Editing an antibody Fv against a HicA family toxin

The target, a bacterial HicA family toxin from a type II toxin-antitoxin system: MKLPRDLGGVELARLLCKHFGYRQVNQEGSHMILQTDAPRSHRLSVPAHPVLRPGTLNAILRAVADAKGIAKEDILRHL

The starting antibody Fv: VH: QVQLVQSGSELKKPGASVKVSCKASEYSFSKMGVNWVKQAPGQGFEWMGWINTITGEPTYAQGFTGRFVFSLDTSVSTAYLQISSLKAEDTATYYCANSKNGALAYWGQGTTVTVSS VL: DVVMTQTPPSLPVNPGEPASISCRSSQSLQDGDGNNYLHWYLQKPGQSPQLLIYKASNRFSGVPDRFSGSGSGTDFTLKISWVEAEDVGVYFCSQSFEATRTFGGGTKLEIK

Structure prediction before any mutation:
């Protein structure tokens, strides 16, 4: 699956909270700090840029996939 | 240099309302989440919650979900704490703070609200 | 909520002596990457709190190197290798591992 070219950080953070068991626990500058507790505790920083750079987006998706034990494609299906 | 400047101390009667302001000194720091913390006289700290300055969405700690309202005016880089139906137990110093590295790194000077009959 | 238990509540010290403050949490503050979300603050008389140590062991900018933090999981320690008169005040630990932040009860450091 291709990475979306126009996805913003706020939209991604909302999707991760809605579908992947994250909650926002903090904000540090332009970064939203998300946390999940299952299957393990994982804390993730998502920039609130209007459009995420492809490298940044890919890194976030890989971090979530690793933390949740799922494929990156499982996350992309919600985008 | 990050600075958070709060409004002056207030003396109020029970049942009144108060609105505390917290102004950030730098434009980039107006995008930092604003935490509110209560310190009652002679006591420690209670975290009241925070407001996301990107989305405007508040999060309230349990115990602060009723009479307490967080809001923003992004045009002047200011966050607000409003307390309605003031009670004697609301007598405290209220701090705003920004987070860095998970810690509350930058604190306002505090605003003392005194509620007396 | 995570309960933070801080000891001692009062710590009289002579100038130049070391000081040590303990903080225990009711649950682990360590995330899956090994970061410990435990922080130390000092509130000097009449002032707002100032951050000393973040994530258990990292000194915040401008904090003298006589302050150090250690520990992991549920047990944490703040040490002052040499107490100065300017160090008087109340020290608080705090956790930000959970969404609801909580604080220890404080340790009042006084010069004997």
């Amino acid at each position: 699956m291709k990475l979306p070219r126009d996805l913003g950080g706020v939209e991604l953070a909302r999707l991760l909270c809605k579908h992947f068991g994250y909650r926002q626990v903090n904000q540090e500058g332009s970064h939203m700090i998300l946390q999940t507790d299952a299957p393990r505790s994982h804390r993730l920083s998502v920039p609130a840029h209007p459009v995420l750079r492809p490298g940044t987006l890919n890194a976030i998706l890989r971090a979530v996939a690793d933390a949740k034990g799922i494929a990156k494609e499982d996350i992309l299906r919600h985008l | 240099q990050v600075q958070l400047v709060q409004s002056g101390s207030e003396l109020k009667k029970p049942g009144a309302s108060v609105k505390v302001s917290c102004k950030a000194s730098e434009y980039s720091f107006s995008k930092m989440g604003v935490n509110w913390v209560k310190q009652a006289p002679g006591q420690g700290f209670e975290w009241m919650g925070w407001i996301n300055t990107i989305t405007g969405e508040p999060t309230y700690a349990q115990g602060f979900t009723g009479r307490f309202v967080f809001s923003l005016d992004t045009s002047v880089s200011t966050a607000y704490l409003q307390i309605s139906s003031l009670k004697a137990e609301d007598t405290a110093t209220y701090y705003c703070a920004n987070s860095k590295n998970g810690a509350l790194a930058y604190w306002g000077q505090g605003t003392t609200v005194t509620v007396s009959s | 909520d995570v309960v933070m238990t801080q000891t001692p509540p009062s710590l009289p010290v002579n100038p130049g002596e070391p000081a040590s403050i303990s903080c225990r949490s009711s649950q682990s503050l360590q995330d899956g990457d090994g970061n410990n979300y435990l922080h130390w603050y000092l509130q000097k008389p009449g002032q707002s709190p100032q951050l000393l140590i973040y994530k258990a062991s990292n000194r915040f900018s401008g904090v003298p190197d006589r302050f150090s933090g250690s520990g992991s999981g549920t047990d944490f320690t703040l040490k002052i290798s040499w107490v100065e008169a300017e160090d008087v005040g109340v020290y608080f630990c705090s956790q930000s591992f959970e969404a609801t932040r909580t604080f220890g009860g404080g340790t009042k450091l006084e010069i004997k």

The site centred on the target's strand residues Arg23 to Glu28, His31 to Ile33, Gln35 and Arg43, with adjoining loops and the helical Val10 and Arg14 nearby. Antibody residues are marked HC (heavy chain) or LC (light chain) and numbered sequentially along each chain; unmarked residues belong to the target. All structures and binding outcomes here were computed, not measured.

At the start, HC Trp50 lay against Gln24, Asn26 and Gln27, while CDR-H1 and CDR-H2 hydrogen-bonded to Gln27 and CDR-H3 to Asn26 and Glu28. The CDR-L3 backbone bonded to Gln35 and Arg43, and LC Glu98 paired with Arg23 while sitting near the like-charged Asp37. This design was the first lead, and each trial edited the current lead.

Trial 1, HC G33D in CDR-H1, was predicted to be tolerated, with little change in affinity. The glycine had bonded to Gln27 through its backbone; aspartate rested against Gln27 and bonded to that residue's backbone instead. HC Ser30 gained a bond to Gln27, but HC Ser99 lost those to Asn26 and Glu28, suggesting an even trade. The edit was not kept.

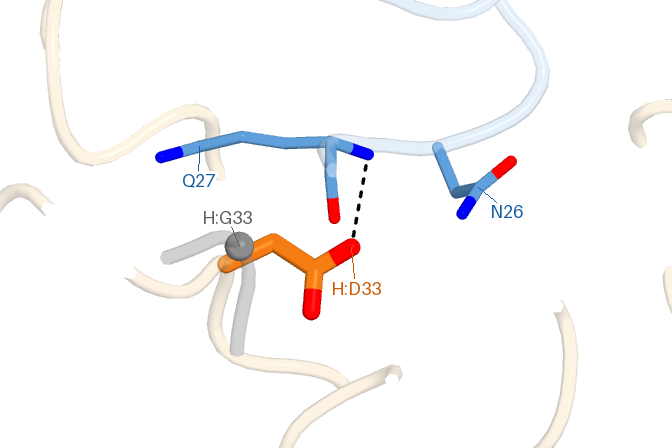
HC G33D beside Asn26 and Gln27, with the old side chain gray, the new one orange and target residues blue. In every panel, a dashed line is a polar contact in that particular model; the discussion ignores those that don't recur across predictions.

Trial 2 combined HC K31R/I54K with LC D31P/G32L, and predicted affinity decreased. HC Lys31 and LC Gly32 had made backbone hydrogen bonds to Gln27 and Ser41 respectively, HC Ile54 had covered Gln27, Ser30 and Ala48, and LC Asp31 had grazed the target. The variant could not be placed reliably, so the loss could not be traced to any one edit.

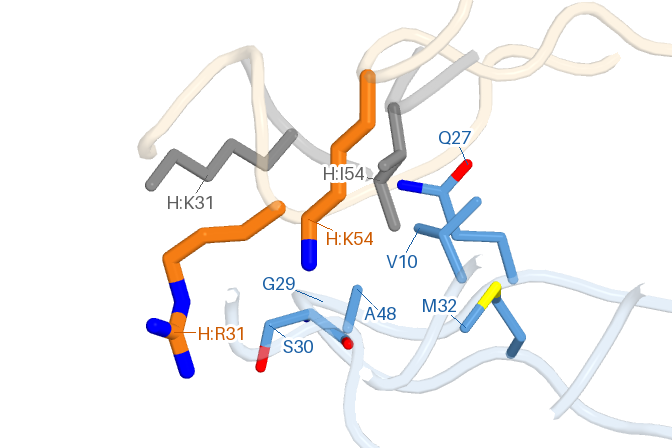
HC K31R/I54K, laid onto the earlier design's pose, near Gln27, Gly29, Ser30 and Ala48.

In trial 3, LC D31W was predicted to be severely damaging. This CDR-L1 aspartate had only brushed Ser41 and Arg43, and with tryptophan no dependable binding pose emerged. The large ring may have crowded the site or disturbed the loop, but the contacts did not establish a cause.

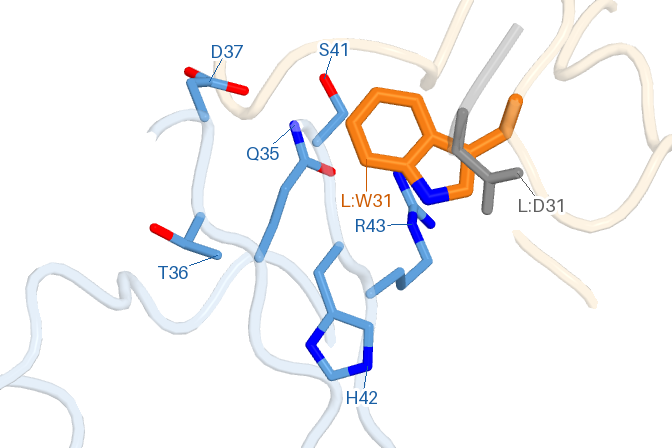
LC D31W near Gln35, Asp37, Ser41 and Arg43.

Trial 4, HC G102N in CDR-H3, left predicted affinity essentially unchanged. Asparagine retained the glycine's backbone bond to Glu28 and added a hydrogen bond to Arg43, while HC Trp50 reached Val25. There was evidently room for a side chain, although an extra polar bond may barely repay the cost of displacing water. Glycine stayed.

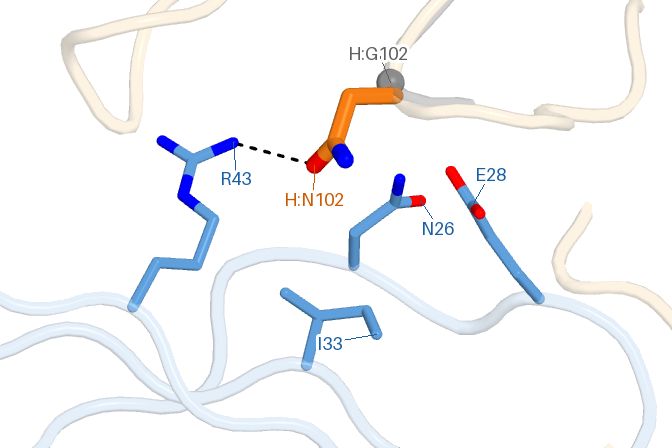
HC G102N among Asn26, Glu28, Ile33 and Arg43.

The edit in trial 5, HC N52M, was expected to enhance affinity. In CDR-H2, asparagine's hydrogen bond to Gln24 gave way to methionine packing against both Gln24 and Met32, and HC Trp50 gained contact with Val25. The flexible, nonpolar side chain probably buried enough surface to outweigh that lost bond, along with those from HC Ser99 to Glu28 and LC Gly32 to Ser41. This variant became the current lead.

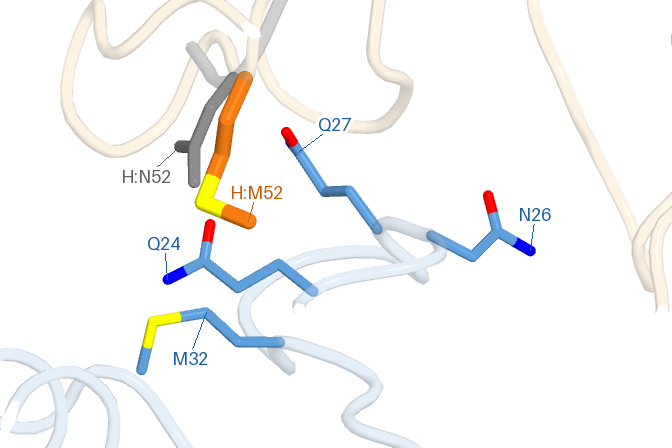
HC N52M with Gln24, Asn26, Gln27 and Met32.

Trial 6, HC I54L, scored about level with the current lead. Leucine covered Gln27, Ser30 and Ala48 just as isoleucine had, and HC Met52 picked up contact with Gln27. This patch seemed indifferent to where a nonpolar side chain of that size branched. Isoleucine was retained.

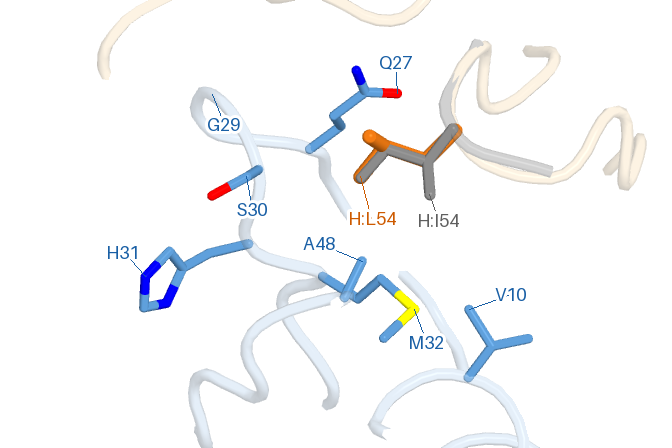
HC I54L facing Gln27, Ser30, Met32 and Ala48.

With HC S99H in trial 7, predicted affinity decreased. Histidine preserved the CDR-H3 serine's hydrogen bond to Asn26 and also pressed against that residue. Elsewhere, LC Arg101 gained a bond to the Val25 backbone, but the HC Asn101 backbone lost its bond to Glu28. Fitting the ring may have shifted the loop unfavorably.

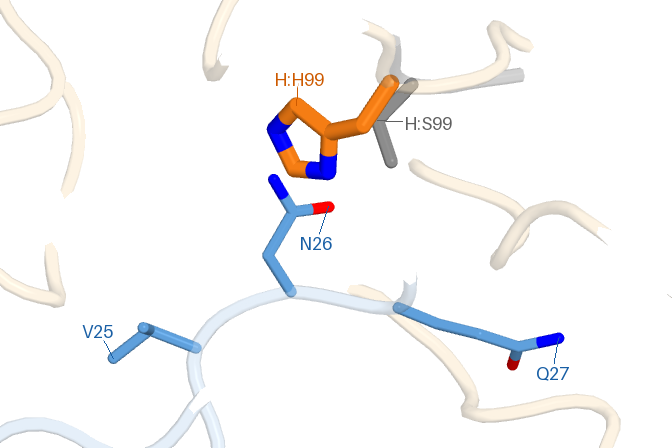
HC S99H next to Val25, Asn26 and Gln27.

Trial 8 tested HC G102F, which was predicted to be advantageous. In the current lead the glycine only skimmed Asn26 and Glu28, whereas phenylalanine lay against Asn26, Ile33 and Arg43. An aromatic ring suits a surface formed by a hydrophobic residue and the flat ends of amide and guanidinium side chains, which may explain why it helped where asparagine had not. HC Glu57 also gained a bond to Gln24, while LC Phe97 left Ser41 and LC Glu98 lost its salt bridge to Arg23. The edit was carried forward.

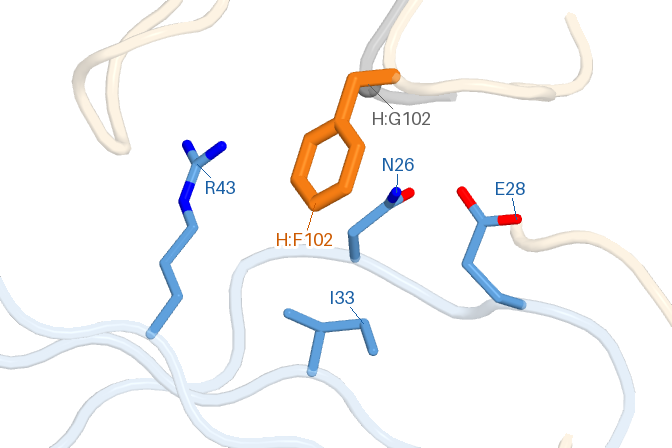
HC G102F among Asn26, Glu28, Ile33 and Arg43.

In trial 9, HC M32T made no appreciable difference to predicted affinity. The CDR-H1 methionine had hardly met Gln27, and threonine hydrogen-bonded to its backbone. HC Met52 and HC Ile54 also gained contacts with Gln27, but HC Lys31 lost its packing against Gly29. The changes apparently balanced, and the current lead stood.

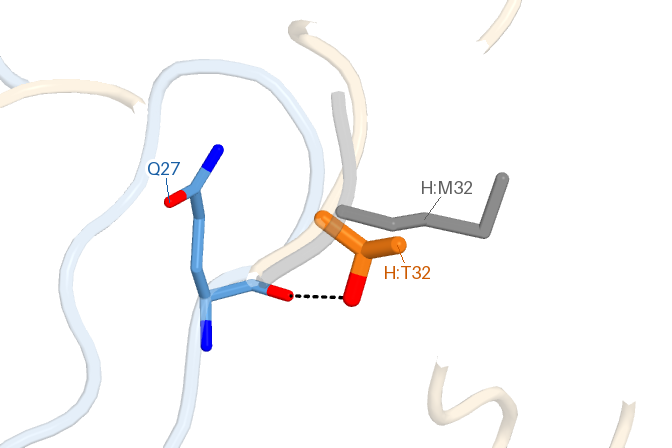
HC M32T beside Gln27.

Trial 10, HC I54V/S99T with LC F97W/R101L, was inferior by the score. HC Val54 gained a backbone bond to Gln27 but no longer covered Ser30 or Met32, and HC Thr99 lacked the serine's bond to Asn26. LC Trp97 kept the backbone bonds to Gln35 and Arg43 and added packing on Ser41 and Arg43, while LC Leu101 gave up a faint contact with Val25 and Asn26. The heavy-chain losses were plausible causes, though neither was tested alone.

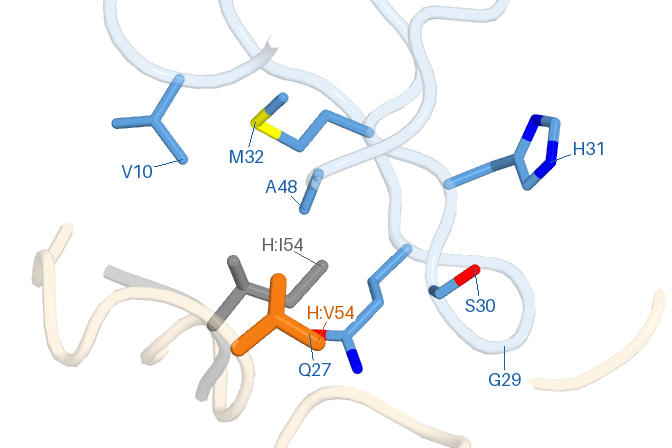
HC I54V near Gln27, Ser30, Met32 and Ala48.

For trial 11, HC E57D/N101Q with LC Y37I/R101Y, predicted affinity held roughly steady. HC Asp57 maintained the glutamate's salt bridge to Arg14 and bond to Gln24, so the shorter acid appeared adequate. The other edited positions went from marginal contact to nothing persistent. New bonds from HC Thr55 to Arg14 and Gln24 may have offset losses at Asn26, Ile33 and Arg43. None of these edits was kept.

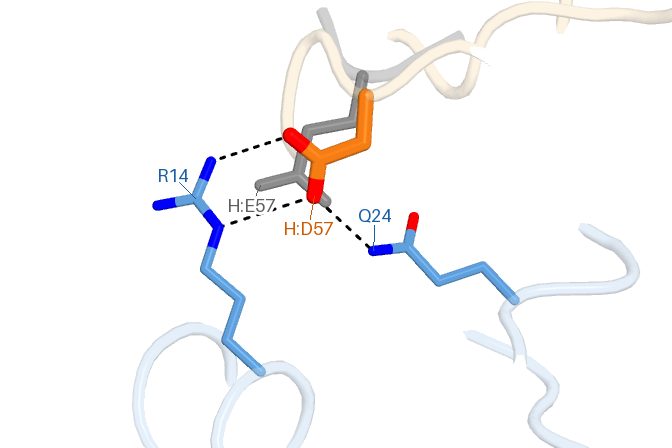
HC E57D with Arg14 and Gln24.

Trial 12, HC F102V, was expected to reduce affinity. Valine made only glancing contact with Asn26, Glu28 and Arg43 and missed Ile33, which the ring had covered. Bonds from HC Glu57 to Gln24 and LC Met97's predecessor, LC Phe97, to Arg43 also disappeared. Nonpolar character alone seemed insufficient without the reach and flat face of phenylalanine.

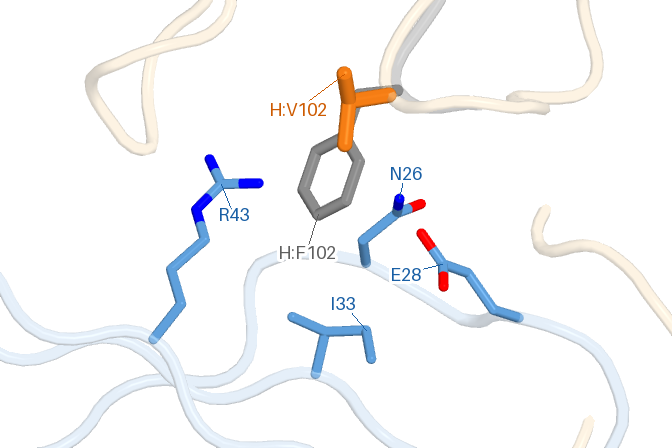
HC F102V among Asn26, Glu28, Ile33 and Arg43.

Trial 13 joined HC G33N/I54L/S99G with LC Y37F, and predicted affinity decreased sharply. HC Asn33 pressed on Gln27 where glycine had scarcely touched it, HC Leu54 lost contact with Met32, and HC Gly99 could not supply the hydroxyl bond to Asn26. LC Phe37 stayed as peripheral as the tyrosine. HC Trp50 and HC Glu57 both disengaged from Gln24. Since HC I54L had been tolerated earlier, suspicion fell on HC positions 33 and 99, without separating them.

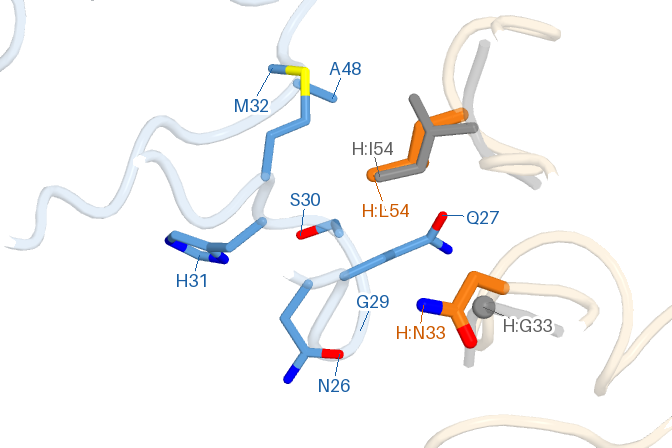
HC G33N/I54L near Asn26, Gln27, Ser30, Met32 and Ala48.

In trial 14, HC G33L/M52V/S99R with LC Y37R was far inferior by the score. No trustworthy pose remained to show what became of the HC Met52 packing on Gln24 and Met32 or the HC Ser99 bond to Asn26. Enlarging small residues near Asn26 and Gln27 could have caused crowding, and LC Arg37 could have repelled Arg43, but both ideas were conjecture.

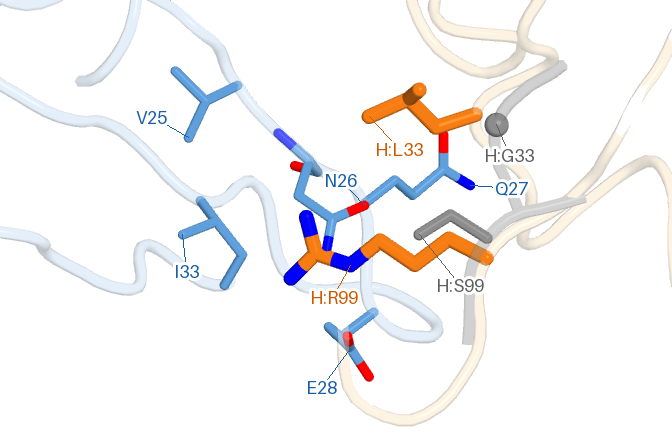
HC G33L/S99R, laid onto the earlier design's pose, near Asn26, Gln27, Glu28 and Ile33.

Trial 15 brought together HC M32T and LC F97M/E98R/A99P, and predicted affinity increased. In CDR-L3, LC Met97 preserved the backbone bonds to Gln35 and Arg43. LC Arg98 formed a salt bridge with Asp37, replacing a glutamate that by then only grazed Gln35 and Arg43. LC Pro99 extended alanine's packing from Arg23 to Val25 and Gln35, and may have stiffened the loop. HC Thr32, like the methionine, hardly touched Gln27. Because that edit had been neutral alone, the gain probably came from the light-chain group, though its members were not separated. All four edits entered the current lead.

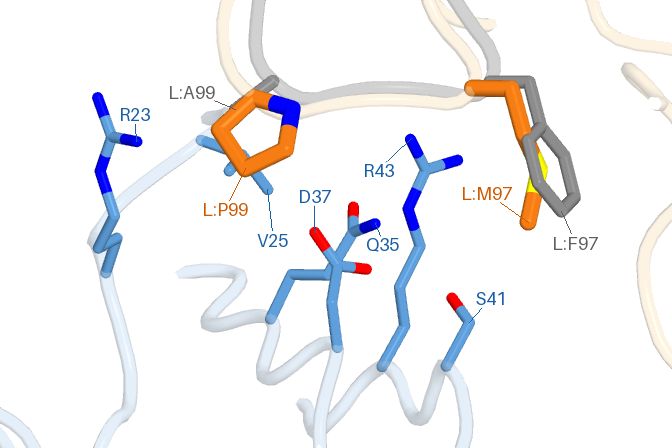
LC F97M/A99P with Arg23, Val25, Gln35 and Arg43.

Trial 16, HC G33I, was expected to reduce affinity greatly. Isoleucine made only slight contact with Asn26 and Gln27, little more than glycine had. Meanwhile HC Trp50 came away from both residues, HC Met52 left Met32, and LC Arg98 approached the like-charged Arg23. Unlike the polar aspartate tolerated earlier, this branched, nonpolar side chain could not bond to the Gln27 backbone and probably wedged the surfaces apart.

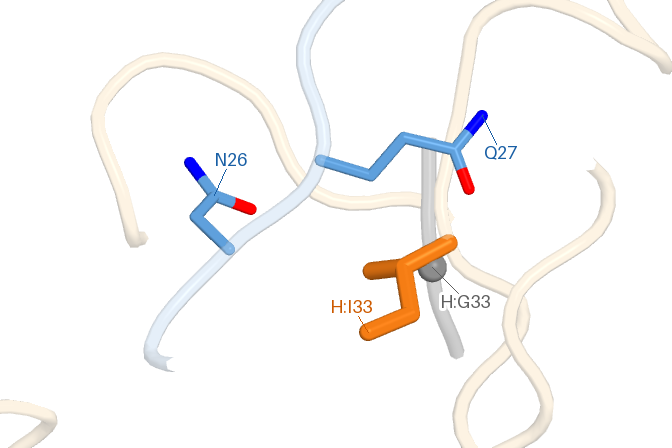
HC G33I beside Asn26 and Gln27.

The best design overall came from trial 15 and carried HC M32T/N52M/G102F and LC F97M/E98R/A99P. It was far superior to the start by the score, with a moderately confident predicted interface.

Its sequence: VH: QVQLVQSGSELKKPGASVKVSCKASEYSFSKTGVNWVKQAPGQGFEWMGWIMTITGEPTYAQGFTGRFVFSLDTSVSTAYLQISSLKAEDTATYYCANSKNFALAYWGQGTTVTVSS VL: DVVMTQTPPSLPVNPGEPASISCRSSQSLQDGDGNNYLHWYLQKPGQSPQLLIYKASNRFSGVPDRFSGSGSGTDFTLKISWVEAEDVGVYFCSQSMRPTRTFGGGTKLEIK

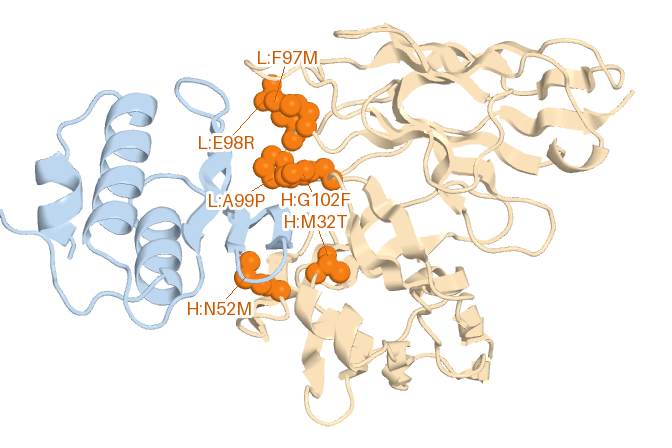
The whole final complex, with the target pale blue, the binder pale orange and side chains that differ from the start as orange spheres.

The predictions favored a binder that covered the target's strands with well-fitted nonpolar side chains. HC Trp50 spanned Gln24 to Gln27, methionine at HC 52 reached Gln24 and Met32, and isoleucine or leucine at HC 54 covered Gln27, Ser30 and Ala48. At HC 102, an aromatic ring over Asn26, Ile33 and Arg43 was preferred to a small side chain. Around this core were hydrogen bonds from CDR-H1 and HC Thr53 to Gln27, a small hydroxyl at HC 99 for Asn26, and an acid at HC 57 for Arg14. CDR-L3 held Gln35 and Arg43 through its backbone, and methionine, arginine and proline at LC 97 to 99 were favored as a group, with the positive charge facing Asp37.

The predictions argued against bulky nonpolar residues at HC 33, histidine at HC 99, valine at HC 102 and tryptophan at LC 31. Adding a hydrogen bond did little by itself, whereas each predicted gain came with broader packing against the target.